# Changing a minibinder against a bacterial AMP-binding enzyme domain

An arginine stood on a helix near the end of the target chain, with more basic residues on one side and a leucine a turn away on the other. This meeting of charge and hydrophobic surface belonged to a bacterial AMP-binding enzyme C-terminal domain-containing protein, and it faced an 82-residue minibinder with three helices.

Target sequence: MYPNELEDVLAALPGVLQCAAIGVPDEKSGEVIKVFIVVKPGMTVTKEQVMEHMRANVTGYKVPRQIEFRDALPTTNVGKILRRELRDEELKKQGLKKIA

Starting binder: NKKEKKKKKARYEYLEKIFRPRKKRLIKKAFKRAGKAGEATDKIINLYGVLIIDEFYDELEDSPDGDPEDILEEAVDYYLNQ

A model of the two together, with the target as the first chain:
Amino acid sequence: MYPNELEDVLAALPGVLQCAAIGVPDEKSGEVIKVFIVVKPGMTVTKEQVMEHMRANVTGYKVPRQIEFRDALPTTNVGKILRRELRDEELKKQGLKKIA
Amino acid sequence: NKKEKKKKKARYEYLEKIFRPRKKRLIKKAFKRAGKAGEATDKIINLYGVLIIDEFYDELEDSPDGDPEDILEEAVDYYLNQ
């Protein structure tokens, strides 16, 4: 999955301050897309608004199946999103450990 | 900029064409190189394969002159905690 394309589409939704897209393992599809969204202060963005926007701008597997709203995303000192840290969080949430 | 974004997308699509038909074989080879050949089961590859491949592409983008086999091995090592 190419996350920059999805992130560009998400960033165009009014109220999105920052966003990131990662692939998450899925038993049926092999991979589903999860997006993380930081909302601009004083604005409201709902899951329904995100889904309507994404369906209008991407098709098929590129439409996110999981949406998480957050106060901040992990970034470098120059503002590059650290997708590795987001993948690590998802691994822990699914109860999967790094294999010895 | 828009020109740079198009170049990065084209590179991703090119690499995906090379790796897609060989993906499972290349992941298993990377497990073997990491000393983890016995852990390259279908179950483990199904659970971690998406994470490993996406990490691999992120690292390739940051290291355009790097050896893809070494980078894939590093991605396997990261998730398997060698």

All structures and outcomes here were computed, and no affinity was measured. Each step changed the current lead, initially the starting binder, and was compared with it.

## Step 1: L80V

Binder Leu80, in the loop after the third helix, rested against target Ile99. Predicted binding was unchanged. Valine kept the contact, suggesting that either aliphatic side chain could serve, and the current lead stayed as it was.

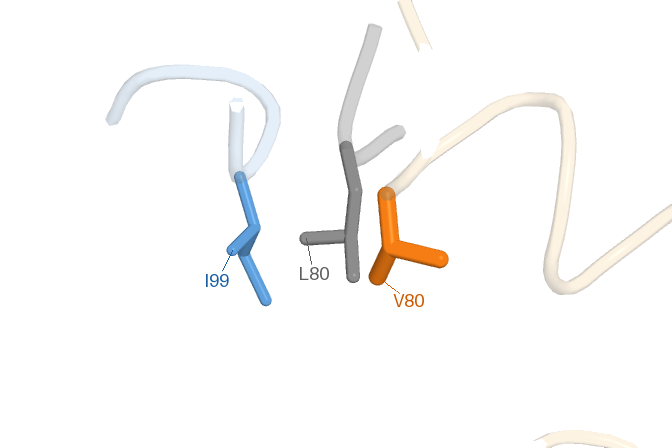
L80V beside target Ile99, with the old side chain gray, the new one orange and target residues blue. In every panel, a dashed line is a polar contact in that particular model; some don't hold up in repeat predictions, and the text doesn't count them.

## Step 2: Y78Q

Tyr78, on the binder's third helix, lay against target Arg84, Asp88 and Lys98 and hydrogen-bonded to Asp88. Predicted binding fell sharply, and the change was dropped. The variant could not be placed with confidence. Glutamine can hydrogen-bond, but probably could not replace the ring's broad packing surface.

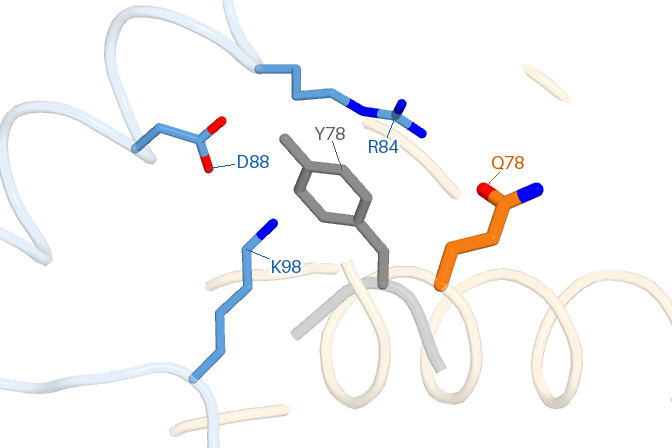
Y78Q overlaid on the earlier pose, with target Arg84, Asp88 and Lys98.

## Step 3: N46E

Asn46, on the binder's second helix, had no consistent contact with the target. The change left predicted binding much the same and was not kept. Glutamate only grazed target Pro25 and Glu27, so the position seemed peripheral.

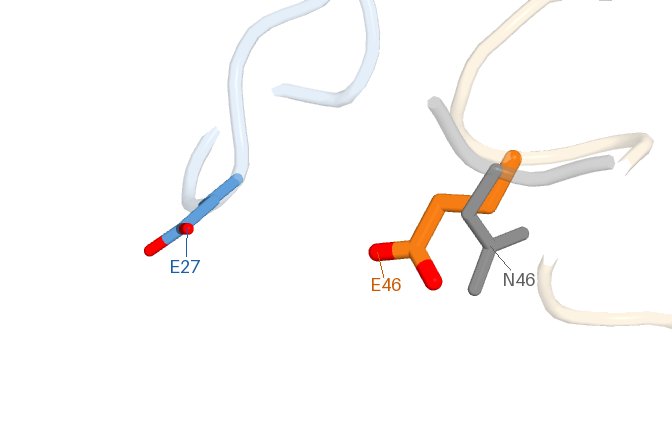
N46E near target Glu27.

## Step 4: E61L and D62E

On the binder's second helix, Glu61 brushed target Asn4, while Asp62 formed a salt bridge with target Lys80. Together the changes greatly reduced predicted binding, and both were discarded. No reliable pose emerged. Glutamate preserved the charge at position 62, though with a longer reach, and this pair alone could not show which change was responsible.

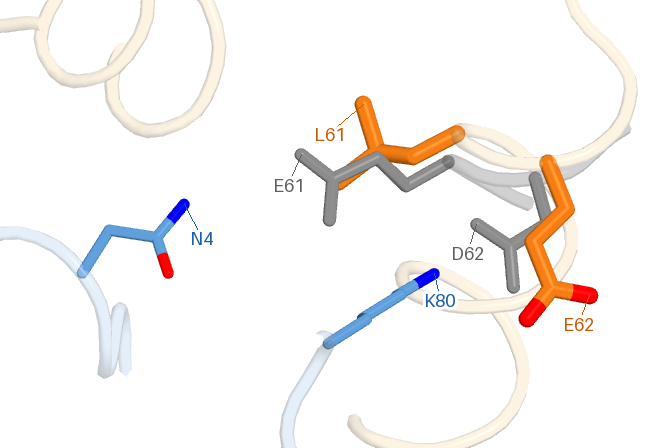
E61L and D62E overlaid on the earlier pose, with target Asn4 and Lys80.

## Step 5: E61L

Binder Glu61, with its faint contact to target Asn4, was now changed alone. Predicted binding was greatly reduced, and the glutamate stayed. The pose was again uncertain, so leucine by itself was enough to account for the previous result. So light a contact did not explain the loss, although a polar or acidic group may have mattered here.

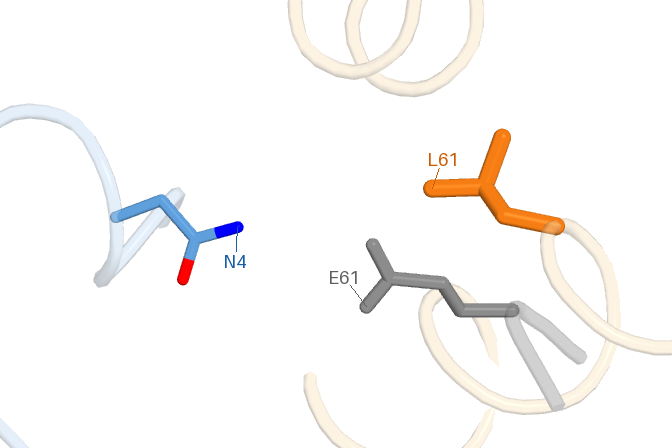
E61L overlaid on the earlier pose, with target Asn4.

## Step 6: Y12H and E61M

Tyr12, on the binder's first helix, packed against target Met1 and Tyr2 and hydrogen-bonded to the Met1 backbone. Binder Glu61 lay at the edge of target Asn4. The pair caused a large drop in predicted binding and was set aside. No dependable complex formed in the model. Another hydrophobic residue at position 61 was a plausible cause, but histidine's share remained unknown.

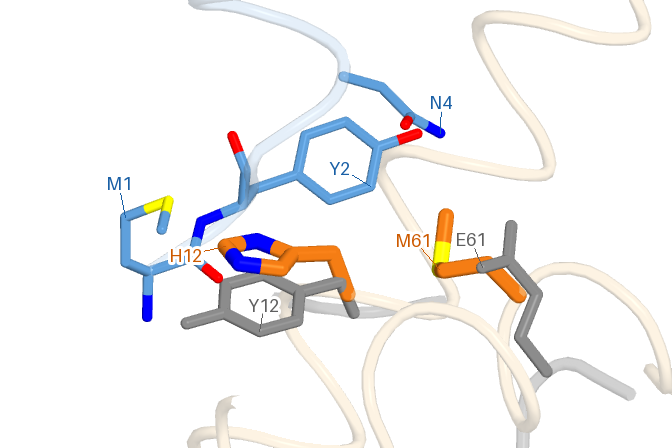
Y12H and E61M overlaid on the earlier pose, with target Met1, Tyr2 and Asn4.

## Step 7: Y48F and E61M

Tyr48, on the binder's second helix, contacted target Leu91 and Ile99 and hydrogen-bonded to the backbone of Lys97. It was changed along with binder Glu61, the neighbor of target Asn4. Predicted binding was far weaker, and neither change survived. The binder's placement was uncertain. Phenylalanine lacked the hydroxyl for that hydrogen bond, but the accompanying methionine prevented a separate verdict on it.

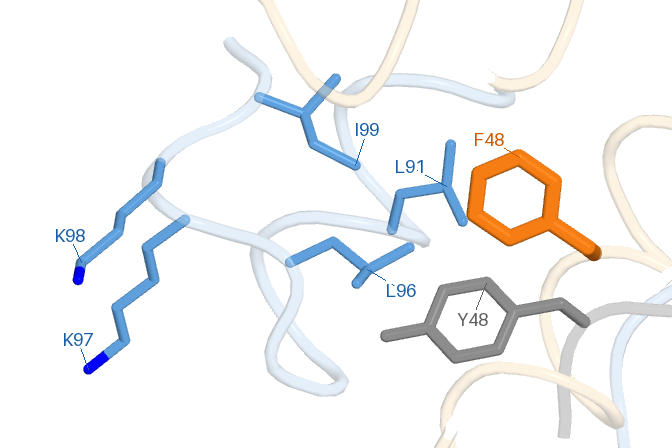
Y48F with target Leu91, Leu96, Lys97, Lys98 and Ile99.

## Step 8: K9R and L51F

Lys9, on the binder's first helix, packed and hydrogen-bonded with target Tyr2 and formed a salt bridge with Glu5. Binder Leu51, on the second helix, lay against target Arg87 and Leu91. Predicted binding improved, and the pair entered the current lead.

Binder Phe51 kept the leucine's partners and also reached target Val24, Pro25 and Glu90. Binder Arg9 retained the Glu5 salt bridge but lost the hydrogen bond and approached the like charge of target Lys62. Fuller packing by the aromatic ring was an attractive explanation, though neither change was tested alone.

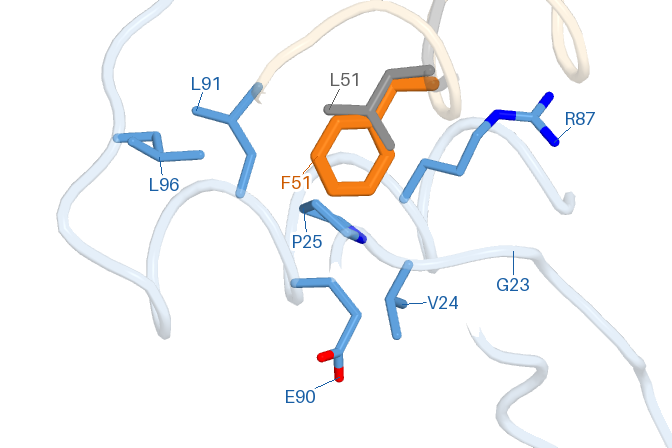
L51F among target Val24, Pro25, Arg87, Glu90 and Leu91.

## Step 9: Y12M

Binder Tyr12 still packed against target Met1 and Tyr2, with a hydrogen bond to the Met1 backbone. Methionine improved predicted binding and was carried forward. It kept only the Tyr2 contact, but its neighbors rearranged: binder Glu16 met Tyr2, and binder Arg9 traded target Glu5 for Asp8, moving clear of target Lys62. The flexible side chain may have let the first helix settle more comfortably.

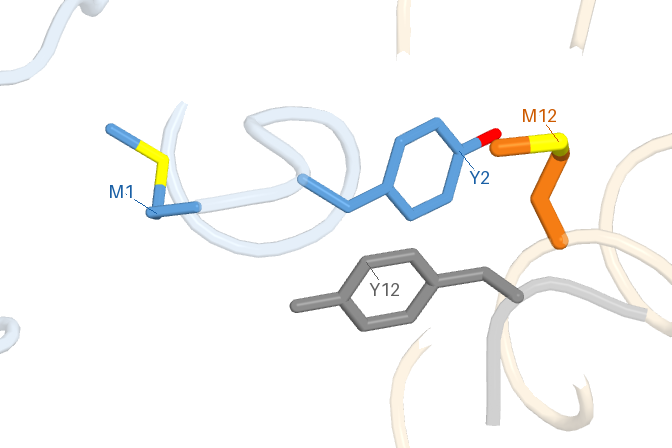
Y12M beside target Met1 and Tyr2.

## Step 10: D54G

Asp54, on the binder's second helix, hydrogen-bonded to the backbones of target Met1 and Gly23, touched Arg87 and sat close to the like charge of Glu31. Predicted binding improved with glycine, which joined the current lead.

Gly54 scarcely reached target Arg87, but binder Tyr57 now packed against target Tyr2, binder Glu61 hydrogen-bonded to Asn4, and binder Phe31 met Ile99. Relief of repulsion and crowding probably outweighed the lost hydrogen bonds and glycine's usual cost in a helix.

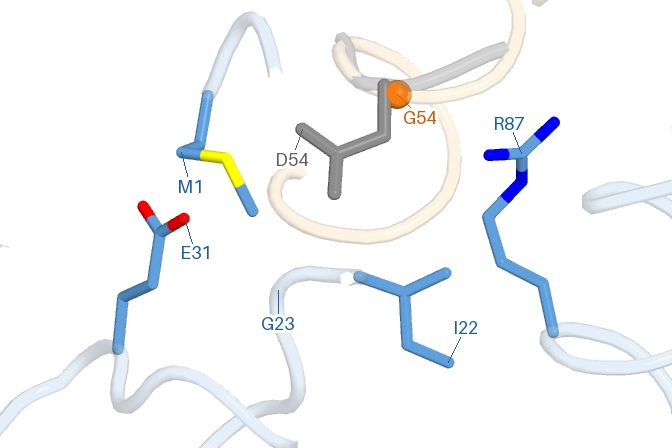
D54G with target Met1, Gly23, Glu31 and Arg87.

## Step 11: I44T

Ile44, on the binder's second helix, packed against target Ile99. Predicted binding was reduced, so isoleucine remained. Threonine hardly touched Ile99, and binder Phe31 lost its contact there too. The smaller, more polar side chain probably weakened the hydrophobic cluster around that target residue.

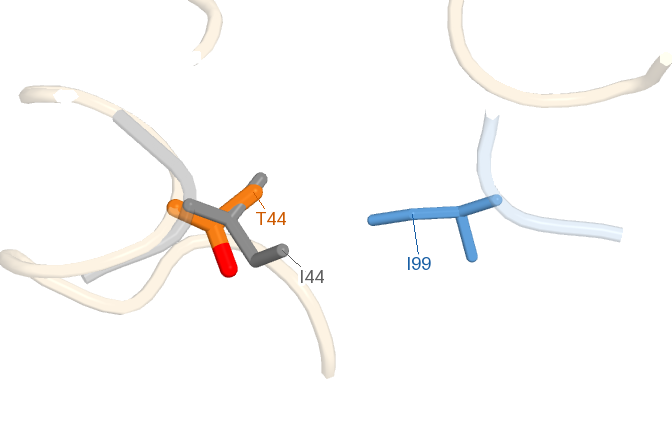
I44T beside target Ile99.

## Step 12: Y14I and F31Y

On the binder's first helix, Tyr14 had no persistent target contact, while Phe31 lay against target Ile99. A large reduction in predicted binding followed, and the pair was rejected. Neither new residue held a target contact, and binder Tyr78 lost a backbone hydrogen bond to target Lys98. The added hydroxyl may have suited the Ile99 cluster poorly, or Ile14 may have disturbed the binder's fold.

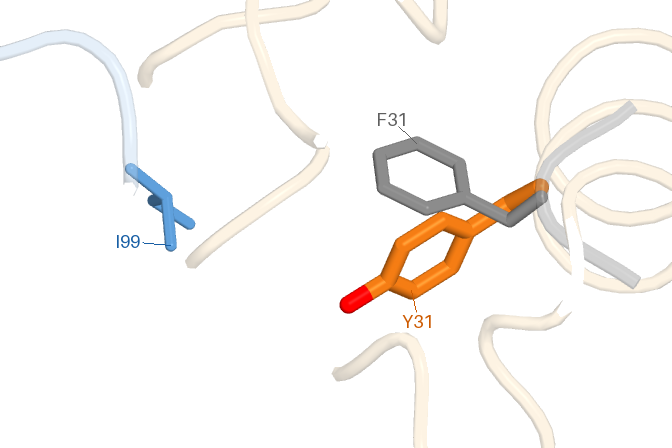
F31Y near target Ile99.

## Step 13: L47I

Leu47, on the binder's second helix, rested on target Leu96. Isoleucine reduced predicted binding and was not retained. It kept Leu96 and added target Pro25, while binder Tyr78 lost its backbone hydrogen bond to target Lys98. Branching nearer the backbone may have altered the fit, but with other contacts gained as well, the cause was unclear.

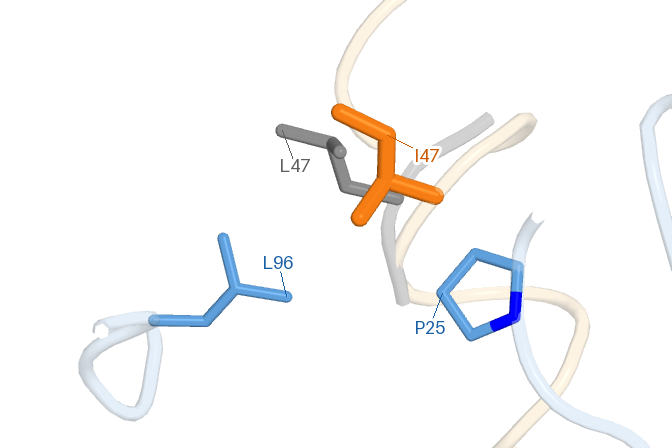
L47I with target Pro25 and Leu96.

## Step 14: Y57D

Tyr57, on the binder's second helix, packed against target Met1 and Tyr2. Predicted binding dropped steeply, leaving the current lead in place. Aspartate only skimmed Met1, binder Met12 and Glu61 lost interactions with Tyr2, and binder Arg9 lost its salt bridge to target Asp8. The ring had apparently supported this whole corner of the interface.

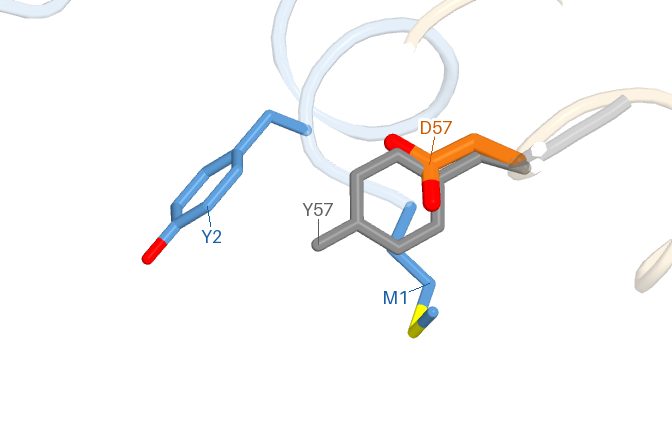
Y57D with target Met1 and Tyr2.

## Step 15: Y57I

The same binder tyrosine, lying against target Met1 and Tyr2, was replaced with isoleucine. Predicted binding was greatly reduced, and Tyr57 was kept. Isoleucine made no lasting target contact, the pose shifted, and the Arg9 salt bridge to target Asp8 disappeared. Hydrophobicity alone seemed insufficient, and both substitutions pointed to a need for tyrosine's reach and flat shape.

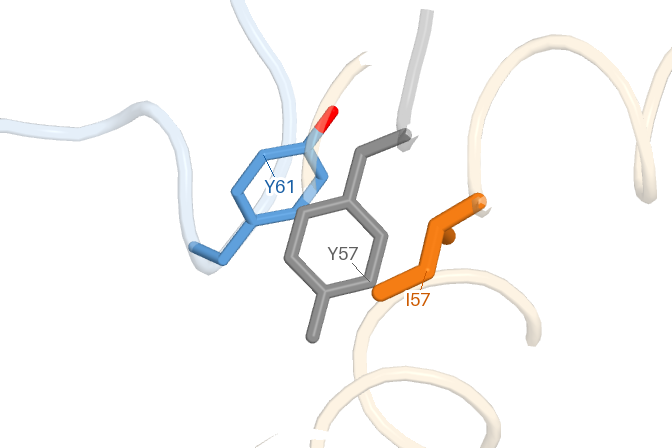
Y57I near target Tyr61, with the old binder overlaid on the new pose.

## Step 16: I53K

Ile53, on the binder's second helix, made only glancing contact with target Met1. Lysine reduced predicted binding severely and was discarded. No trustworthy pose was found. The original contact explained little, but a charge here may have disrupted packing within the binder or beside the target's N-terminus.

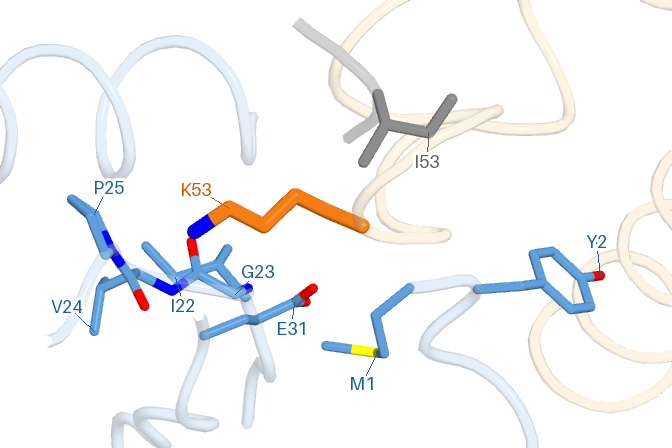
I53K overlaid on the earlier pose, with target Met1, Tyr2, Gly23, Val24, Pro25 and Glu31.

## What the target wanted from a binder

The best design was the one from step 10, carrying K9R, Y12M, L51F and D54G. Its modelled interface was confident, and its predicted binding was far better than the starting binder's.

Final binder: NKKEKKKKRARMEYLEKIFRPRKKRLIKKAFKRAGKAGEATDKIINLYGVFIIGEFYDELEDSPDGDPEDILEEAVDYYLNQ

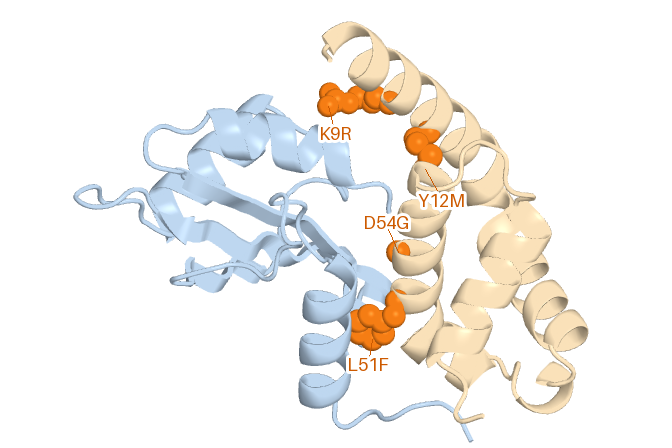
The final complex, with the target pale blue, the binder pale orange and side chains differing from the start as orange spheres.

The predictions favored hydrophobic packing beside a band of complementary charge. Binder Phe51, introduced together with Arg9, covered target Pro25, Arg87 and Leu91, while binder Leu47 and Tyr48 met target Leu96. Target Ile99 gathered binder Phe31, Ile44, Tyr48 and Leu80, with valine tolerated at position 80. The binder's acidic Glu55, Asp58, Glu59 and Asp62 paired with the basic patch of target Lys80, Arg83, Arg84 and Arg87, although none was changed alone.

The models also favored tyrosine at binder position 57 against target Met1 and Tyr2, and at position 78 against target Arg84 and Asp88. They preferred flexible methionine at position 12, glycine over aspartate at 54 near target Glu31, and glutamate at 61 beside target Tyr2 and Asn4. The changes to avoid, by these predictions, were loss of either of those tyrosine rings, a hydrophobic residue at 61, lysine at 53, a small polar residue at 44 and isoleucine at 47.